Interviewer: A lone histidine sits among the leucines, alanines and charged side chains of this site, on a DUF2203 family protein from Actinomycetota.

The target is: MRDPSADPRLYRVRHFTPAEANAELEHVRPLVERLVEHRRAHVAALARQEELEGRIRGNGGGIPPAVLAEATAAVEREARSLARTVDEIAEHGAEVKDLDEGLIDFPALHRGETVLLCWRLGEDEIRYWHRVADGFAGRRPVEELDDSASK

The starting design, a 78-residue minibinder, is: DRDERRLRRFLRLFRLLFEDFIREQRRRGRSSAEIRRKALRFFVVMYRAAKREFPDSDIPPREILREMLRIFREFLRR

The predicted pose of the binder on its target:
């Protein structure tokens, strides 16, 4: 029989208070800014690669093979930069939820249940949380968070 | 352990990127055959990125490939 208290995911998840998460946010915010920049660059690199392939398939003339190879390398570089930045954000305890809007979550406790403190790039601090199933649309103010349940 | 966590995060990233890519191709009205060709290229580029990000990992390259193929097939069902 599986003991829920022995679930590795439960133990290994660091939980944050709003104050702790906001302290991490000082370091995480510039990483999320870079994440969104790399996401935009990745989208642009894909669009460039698609444009070049369309020209080659339509006419084929005038585009050296190295130009498509360079565009493909740019897609790969931006994918690697995204992967590294996601890992850096995770080292601070946050999980990336949306690459375009720069949405991240920190695990927290509400009445003994794991919930998610929620921050989107452009917000000045973490002020909201939501249940795992509710997502961004179900955000509630941190004033409603009860992280004192385990006294 | 750490390598397993990094791989899970990479696979989540791949899933996010691939889902958005496929959704955009469908929104543009690309044929199924064209989507499959573009999806395969996207997959190959992402797999090369994974191999370069986990060069000294204890995780075998076949395991990385297997997990990425599971995601790939999920989004390209007929």
């Amino acid at each position: 029989m599986r003991d829920p208290s022995a679930d590795p995911r439960l133990y290994r998840v660091r939980h944050f208070t709003p104050a702790e998460a906001n302290a991490e946010l000082e370091h995480v915010r510039p990483l999320v800014e870079r994440l969104v920049e790399h996401r935009r660059a990745h989208v642009a690199a894909l669009a460039r690669q698609e444009e070049l392939e369309g020209r080659i398939r339509g006419n084929g003339g005038g585009i050296p093979p190295a130009v498509l190879a360079e565009a493909t390398a740019a897609v790969e570089r931006e994918a690697r930069s995204l992967a590294r930045t996601v890992d850096e954000i995770a080292e601070h305890g946050a999980e990336v939820k949306d690459l375009d809007e720069g949405l991240i979550d920190f695990p927290a406790l509400h009445r003994g249940e794991t919930v998610l403190l929620c921050w989107r790039l452009g917000e000045d601090e973490i002020r909201y949380w939501h249940r795992v199933a509710d997502g961004f649309a179900g955000r509630r103010p941190v004033e409603e968070l009860d992280d004192s349940a385990s006294k | 352990d750490r390598d397993e966590r990094r791989l899970r995060r990479f696979l989540r990233l791949f899933r996010l990127l691939f889902e958005d890519f496929i959704r955009e191709q469908r929104r543009r009205g690309r044929s199924s055959a064209e989507i499959r060709r573009k999806a395969l290229r996207f997959f190959v580029v992402m797999y090369r990125a994974a191999k370069r990000e986990f060069p000294d990992s204890d995780i075998p390259p076949r395991e990385i490939l297997r997990e990425m193929l599971r995601i790939f097939r999920e989004f390209l069902r007929r």

How does it meet that histidine?

Designer: The binder's Leu17 lies against it, at target position 42, and two binder helices spread across the surrounding surface. None of these binders has been made or tested, so structures and outcomes alike are computed.

Interviewer: If the binder swap F21H were the only difference from the starting design, would predicted binding remain the same?

Designer: No, it would fall sharply. Phe21, on the first helix, rests against the target's Leu46, which histidine hardly reaches. The binder's Arg48 and Arg52 also lose contact with the target's Glu76. A smaller, more polar ring probably suits this greasy spot poorly. The start remains the running best.

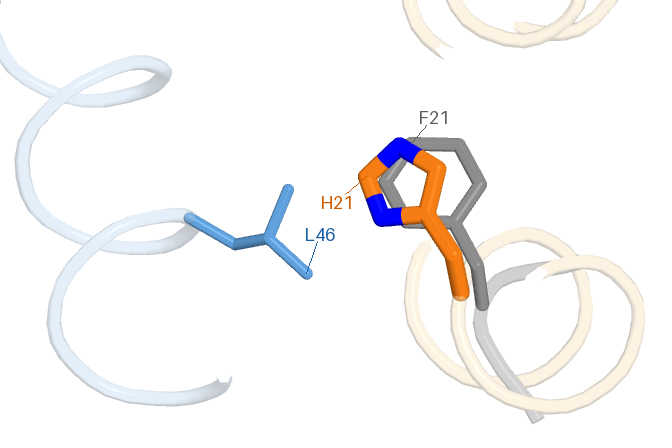
F21H near the target's Leu46, with the old side chain gray, the new one orange and target residues blue. Here and below, any dashes link polar atoms that lie close in one sampled model; a bond that most other predictions lack is treated as absent in the text.

Interviewer: Up, down or flat: binding after V45S?

Designer: Far up, in the prediction. Val45, on the second helix, presses against the target's Val75 and Glu76. Serine only grazes them, while the binder's Ala49 gains contact with the target's Ala79, and its Arg52 loses some with Glu76. Perhaps a smaller, polar side chain lets the helix settle better beside that acid. This design becomes the running best.

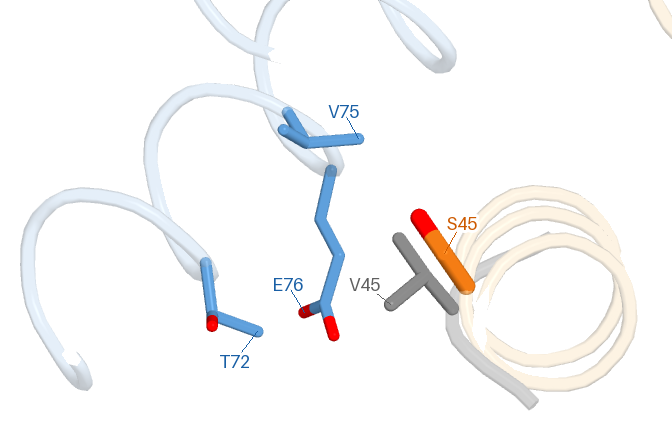
V45S with the target's Thr72, Val75 and Glu76.

Interviewer: Does R30K undermine what the running best already does well?

Designer: No, it is predicted to keep pace. Arg30, in a binder loop, forms a salt bridge with the target's Glu50, and lysine does too. Either positive side chain seems to serve, and arginine stays.

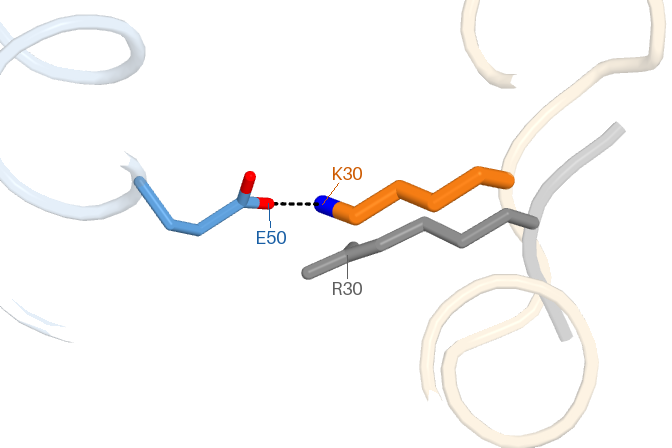
R30K beside the target's Glu50.

Interviewer: How should R48Q rank against the running best?

Designer: Below it in predicted binding. Arg48, on the second helix, lies against the target's Glu76 and forms a salt bridge with it. Neutral glutamine scarcely meets that residue. The lost contact may contribute, though this swap alone cannot show that the charge is required. Arginine stays.

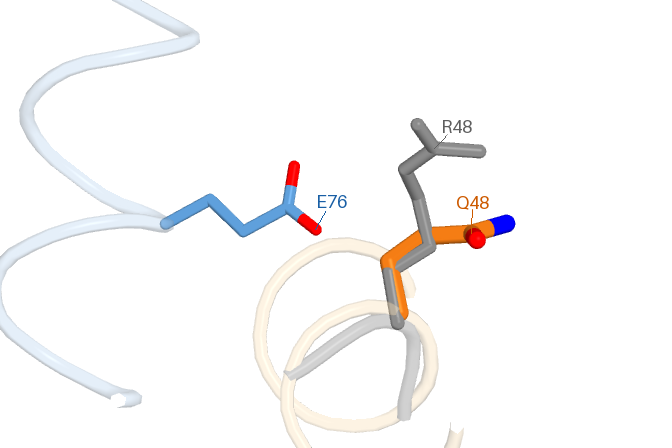
R48Q beside the target's Glu76.

Interviewer: Is it true that A49V would leave binding unaffected?

Designer: No, modelled binding rises. Ala49, on the second helix, touches the target's Ala79 and Arg80. Valine holds both and reaches Glu76, and the binder's Ser45 now sits against Glu76 and hydrogen-bonds to it. The extra methyl groups plausibly fill spare room. Val49 joins Ser45 in the running best.

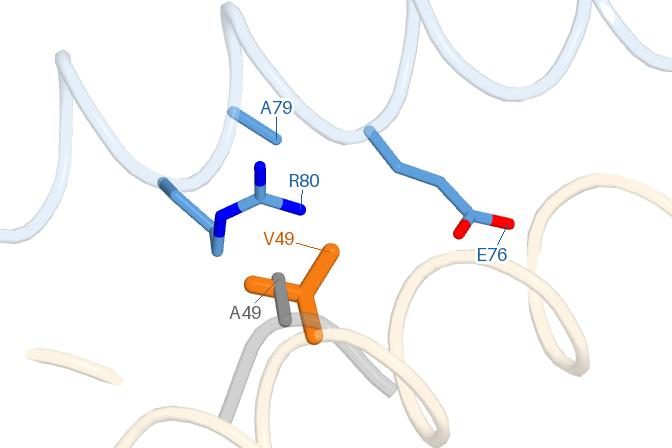
A49V with the target's Glu76, Ala79 and Arg80.

Interviewer: With R52E as the only change, would binding stay the same?

Designer: Yes, about the same, by prediction. Arg52, on the second helix, leans on the target's Arg80 despite their like charges. Glutamate turns that into a salt bridge, and the binder's Phe21 regains a contact with the target's Leu46 that had faded. The contacts don't explain why this brings no gain. The swap is left out.

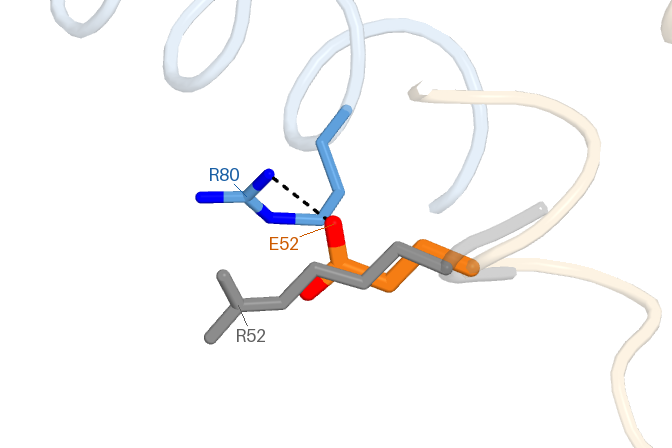
R52E beside the target's Arg80.

Interviewer: Does L13R send binding up, down or nowhere?

Designer: Far down, as modelled. Leu13, on the first helix, nestles among the target's Leu82, Ala83 and Leu99. With arginine, the binder cannot be placed reliably, so there are no new contacts to describe. Burying a charge in that nonpolar patch is the likely problem. Leucine stays.

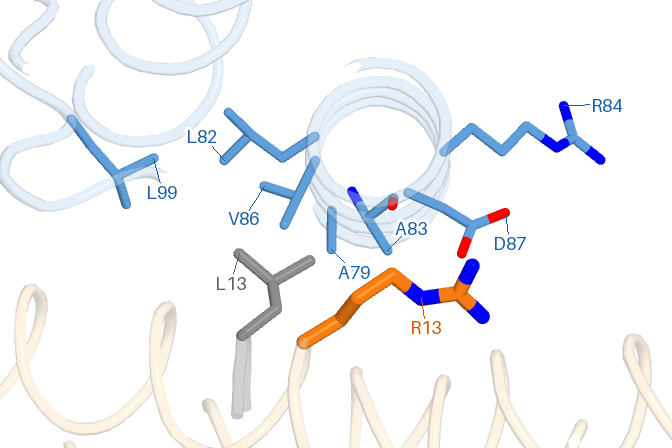
L13R among target residues including Leu82, Ala83 and Leu99.

Interviewer: Does R41Q undercut the running best?

Designer: No, its predicted binding keeps pace. Arg41, on the second helix, lies along the target's Gln49 and Glu53, hydrogen-bonding to the former and pairing charges with the latter. Glutamine merely brushes Glu53. Meanwhile, the binder's Phe21 meets the target's Leu46, and its Lys38 nears the target's positive Arg57. Those arginine contacts appear dispensable, but the swap is not kept.

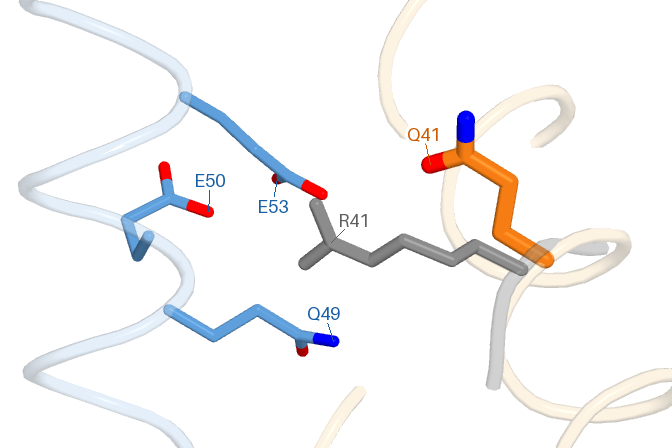
R41Q with the target's Gln49, Glu50 and Glu53.

Interviewer: Where should R6Y rank?

Designer: Far below the running best in predicted binding. Arg6, early in the first helix, forms a salt bridge with the target's Asp87. Tyrosine touches that acid but offers no countercharge. The binder's Arg9 also leaves the target's Val86 and gains a salt bridge with its Glu91. The lost pairing, the bulky ring or both may unsettle this end of the helix, so Arg6 stays.

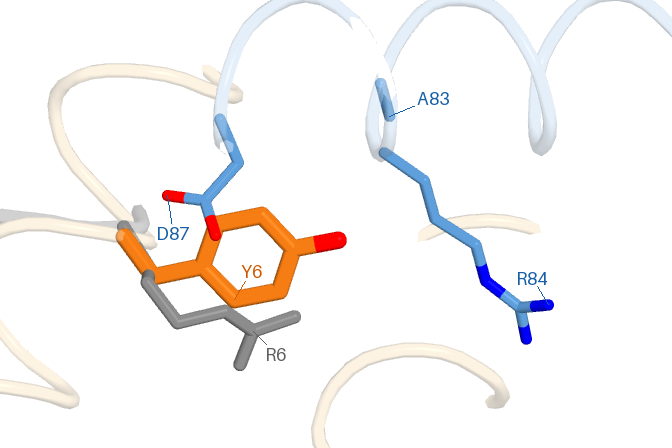
R6Y with the target's Ala83, Arg84 and Asp87.

Interviewer: Would R8K leave binding unaffected?

Designer: Yes, essentially, according to the prediction. The binder's Arg8, on the first helix, touches the target's Arg9, positive against positive. Lysine makes no lasting contact, while the binder's Arg52 approaches the target's Arg84. One like-charge encounter may simply replace another. The running best stands.

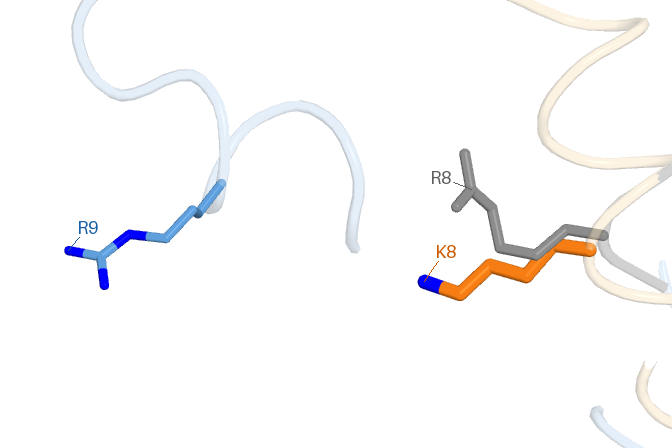
R8K near the target's Arg9.

Interviewer: If R48E were the only difference, would binding remain the same?

Designer: Yes, it is expected to stay about level. The salt bridge to the target's Glu76 goes, but others appear, from the binder's Arg37 to the target's Glu53 and from the binder's Glu53 to the target's Arg80. These may compensate. Also, glutamine's drop came before Val49 and the Ser45 hydrogen bond, so the backgrounds differ. A positive charge here is apparently not essential, though Arg48 stays.

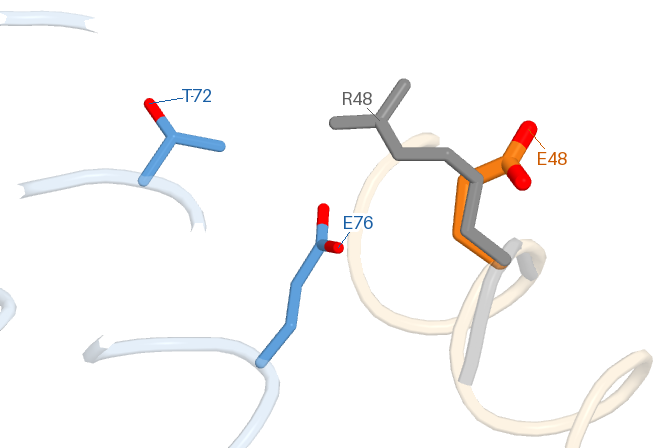
R48E with the target's Thr72 and Glu76.

Interviewer: Up, down or flat after R12A?

Designer: Flat, as computed. Arg12, on the first helix, rests on Glu95 in a target strand and forms a salt bridge with it. Alanine is too short to keep either contact. That pairing seems to add little, perhaps because water competes for the charges. The swap is not adopted.

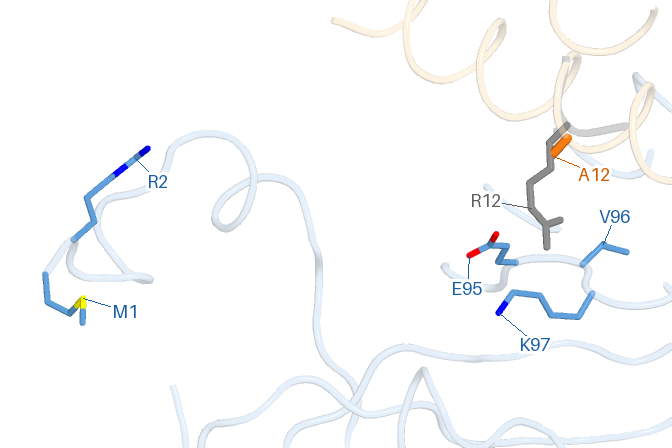
R12A near the target's Glu95, Val96 and Lys97.

Interviewer: Does R37K undermine the running best?

Designer: No, it holds level in the prediction. Arg37, on the second helix, sits near the target's like-charged Arg57. Lysine has no persistent contact, but the binder's Lys38 now nears Arg57, so any repulsion may just have moved. Arg37 stays.

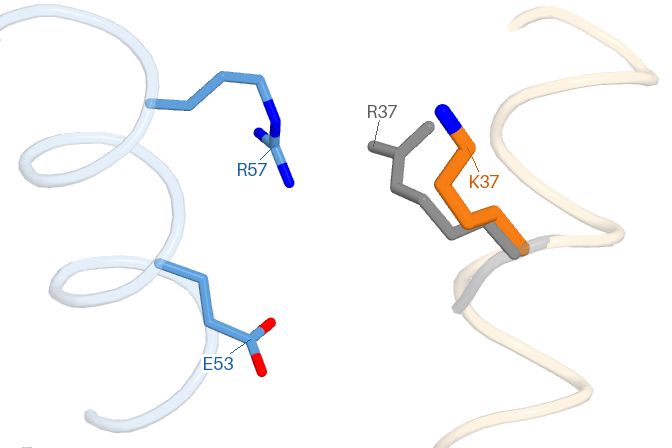
R37K with the target's Glu53 and Arg57.

Interviewer: How should S32P rank against the running best?

Designer: Level with it in modelled binding. Neither serine nor proline engages the target. Position 32 lies at the start of the second helix, where proline's rigid ring is often tolerated. Serine remains.

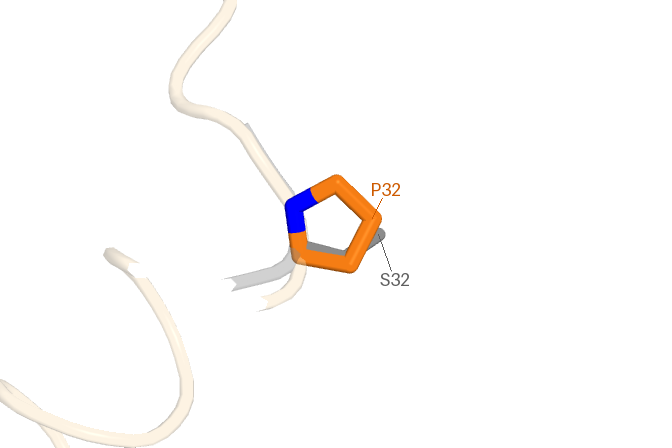
S32P, with no target residue close enough to be drawn.

Interviewer: Is it true that R2A would leave binding unaffected?

Designer: Yes, the predicted effect is negligible. Arg2, at the tip of the first helix, has no regular partner on the target, and neither does alanine. There seems little to lose or gain, and the running best is unchanged.

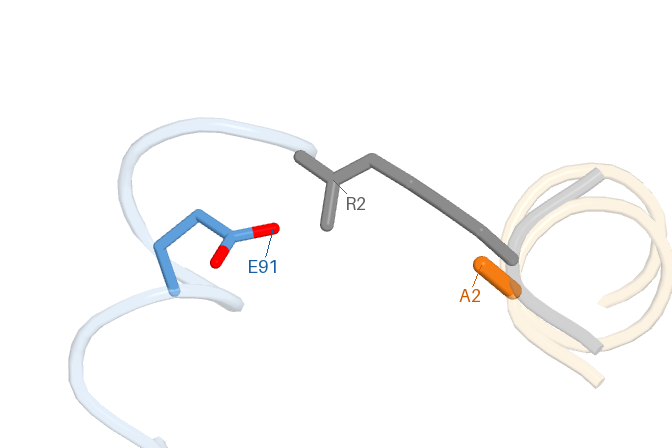
R2A near the target's Glu91.

Interviewer: With R12D alone, would binding remain the same?

Designer: Yes, roughly, as modelled. Aspartate replaces the salt bridge to the target's Glu95 with a negative charge close to that acid. Together with the alanine result, this suggests that charge matters little at position 12. Arginine stays.

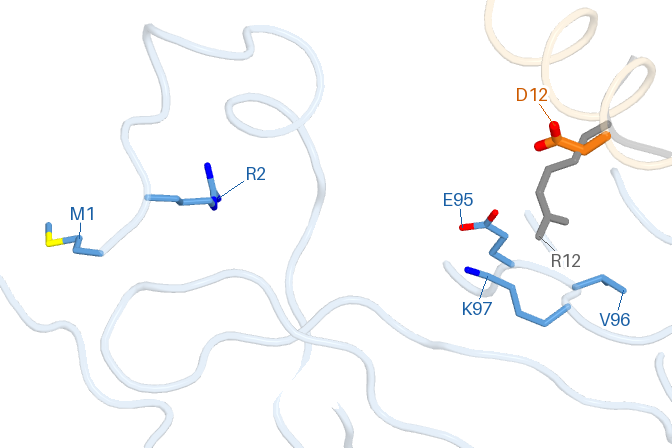
R12D near the target's Glu95, Val96 and Lys97.

Interviewer: Is binding up, down or flat with R52K?

Designer: Flat, by prediction. Like arginine, lysine lies against the target's Arg80 with the same charge. All three residues tried here touch Arg80 and fare alike, so their charge appears unimportant. Arg52 remains.

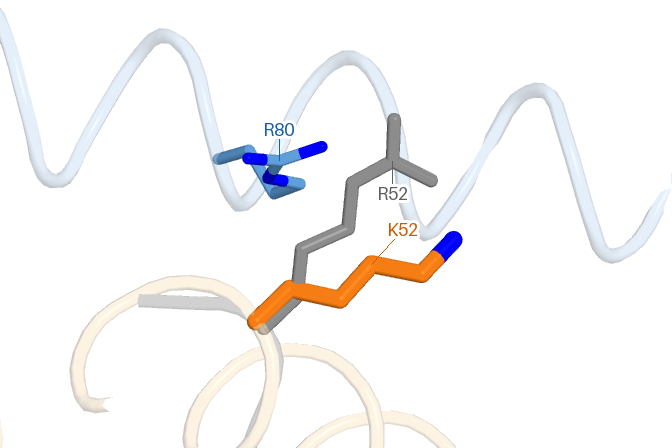
R52K beside the target's Arg80.

Interviewer: Does L16Q undermine what the running best does well?

Designer: No, it is expected to keep pace. Leu16, on the first helix, touches Leu99 in a target loop. Glutamine preserves that contact, and the binder's Phe21 again meets the target's Leu46. The position may be exposed enough to accept a polar tip. The swap is not carried forward.

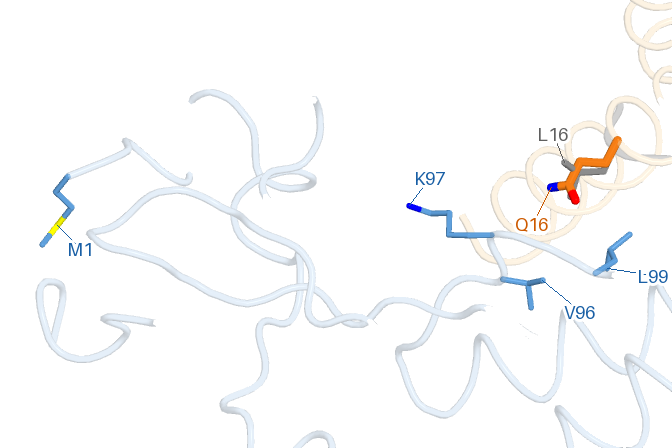
L16Q with the target's Val96, Lys97 and Leu99.

Interviewer: How should L13M rank?

Designer: About level in predicted binding. Methionine keeps the target's Leu82 and Ala83 but loses Leu99, and the binder's Lys38 loses its salt bridge to the target's Glu53. Unlike arginine, methionine is nonpolar, which probably explains why the patch accepts it. Leu13 stays.

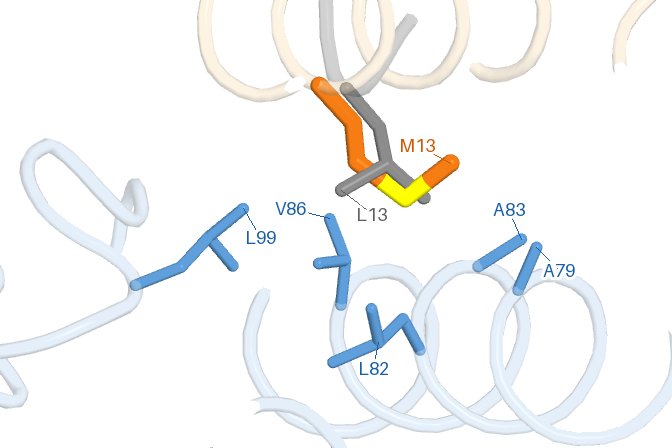
L13M among target residues including Leu82, Ala83 and Leu99.

Interviewer: Which design is best overall?

Designer: The one carrying V45S and A49V. It is predicted to bind far better than the start, with a confidently modelled interface.

Its sequence is: DRDERRLRRFLRLFRLLFEDFIREQRRRGRSSAEIRRKALRFFVSMYRVAKREFPDSDIPPREILREMLRIFREFLRR

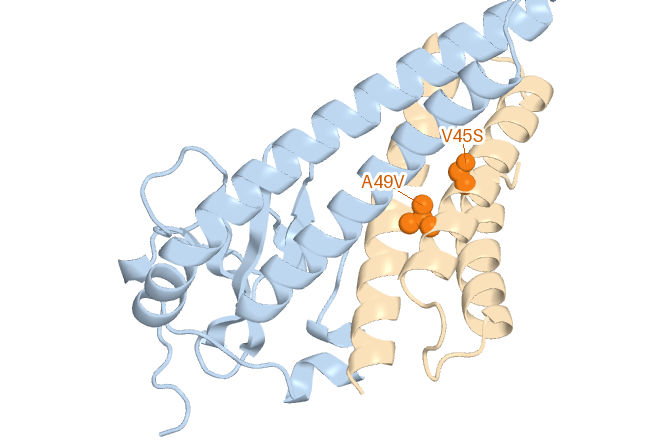
The final complex, with the target pale blue, the binder pale orange and the side chains that differ from the start as orange spheres.

Interviewer: What does this target want from a binder?

Designer: On the first helix, the predictions favor leucine or methionine at position 13, against the target's Leu82 and Ala83, and arginine at 6, facing its Asp87. They also favor phenylalanine at 21, although its contact with the target's Leu46 comes and goes. The binder's Leu17 and Phe42 add nonpolar contacts, but no swap probes them.

On the second helix, they favor a small, polar serine at 45 beside the target's Glu76, and valine at 49 against its Glu76, Ala79 and Arg80. Arginine is a reasonable choice at 48, where the evidence is mixed.

Binder positions 12, 41 and 52 tolerate losing or gaining salt bridges, so an extra charge pair need not improve predicted binding. The predictions argue most strongly against histidine at 21, tyrosine at 6, and arginine in the nonpolar patch at 13.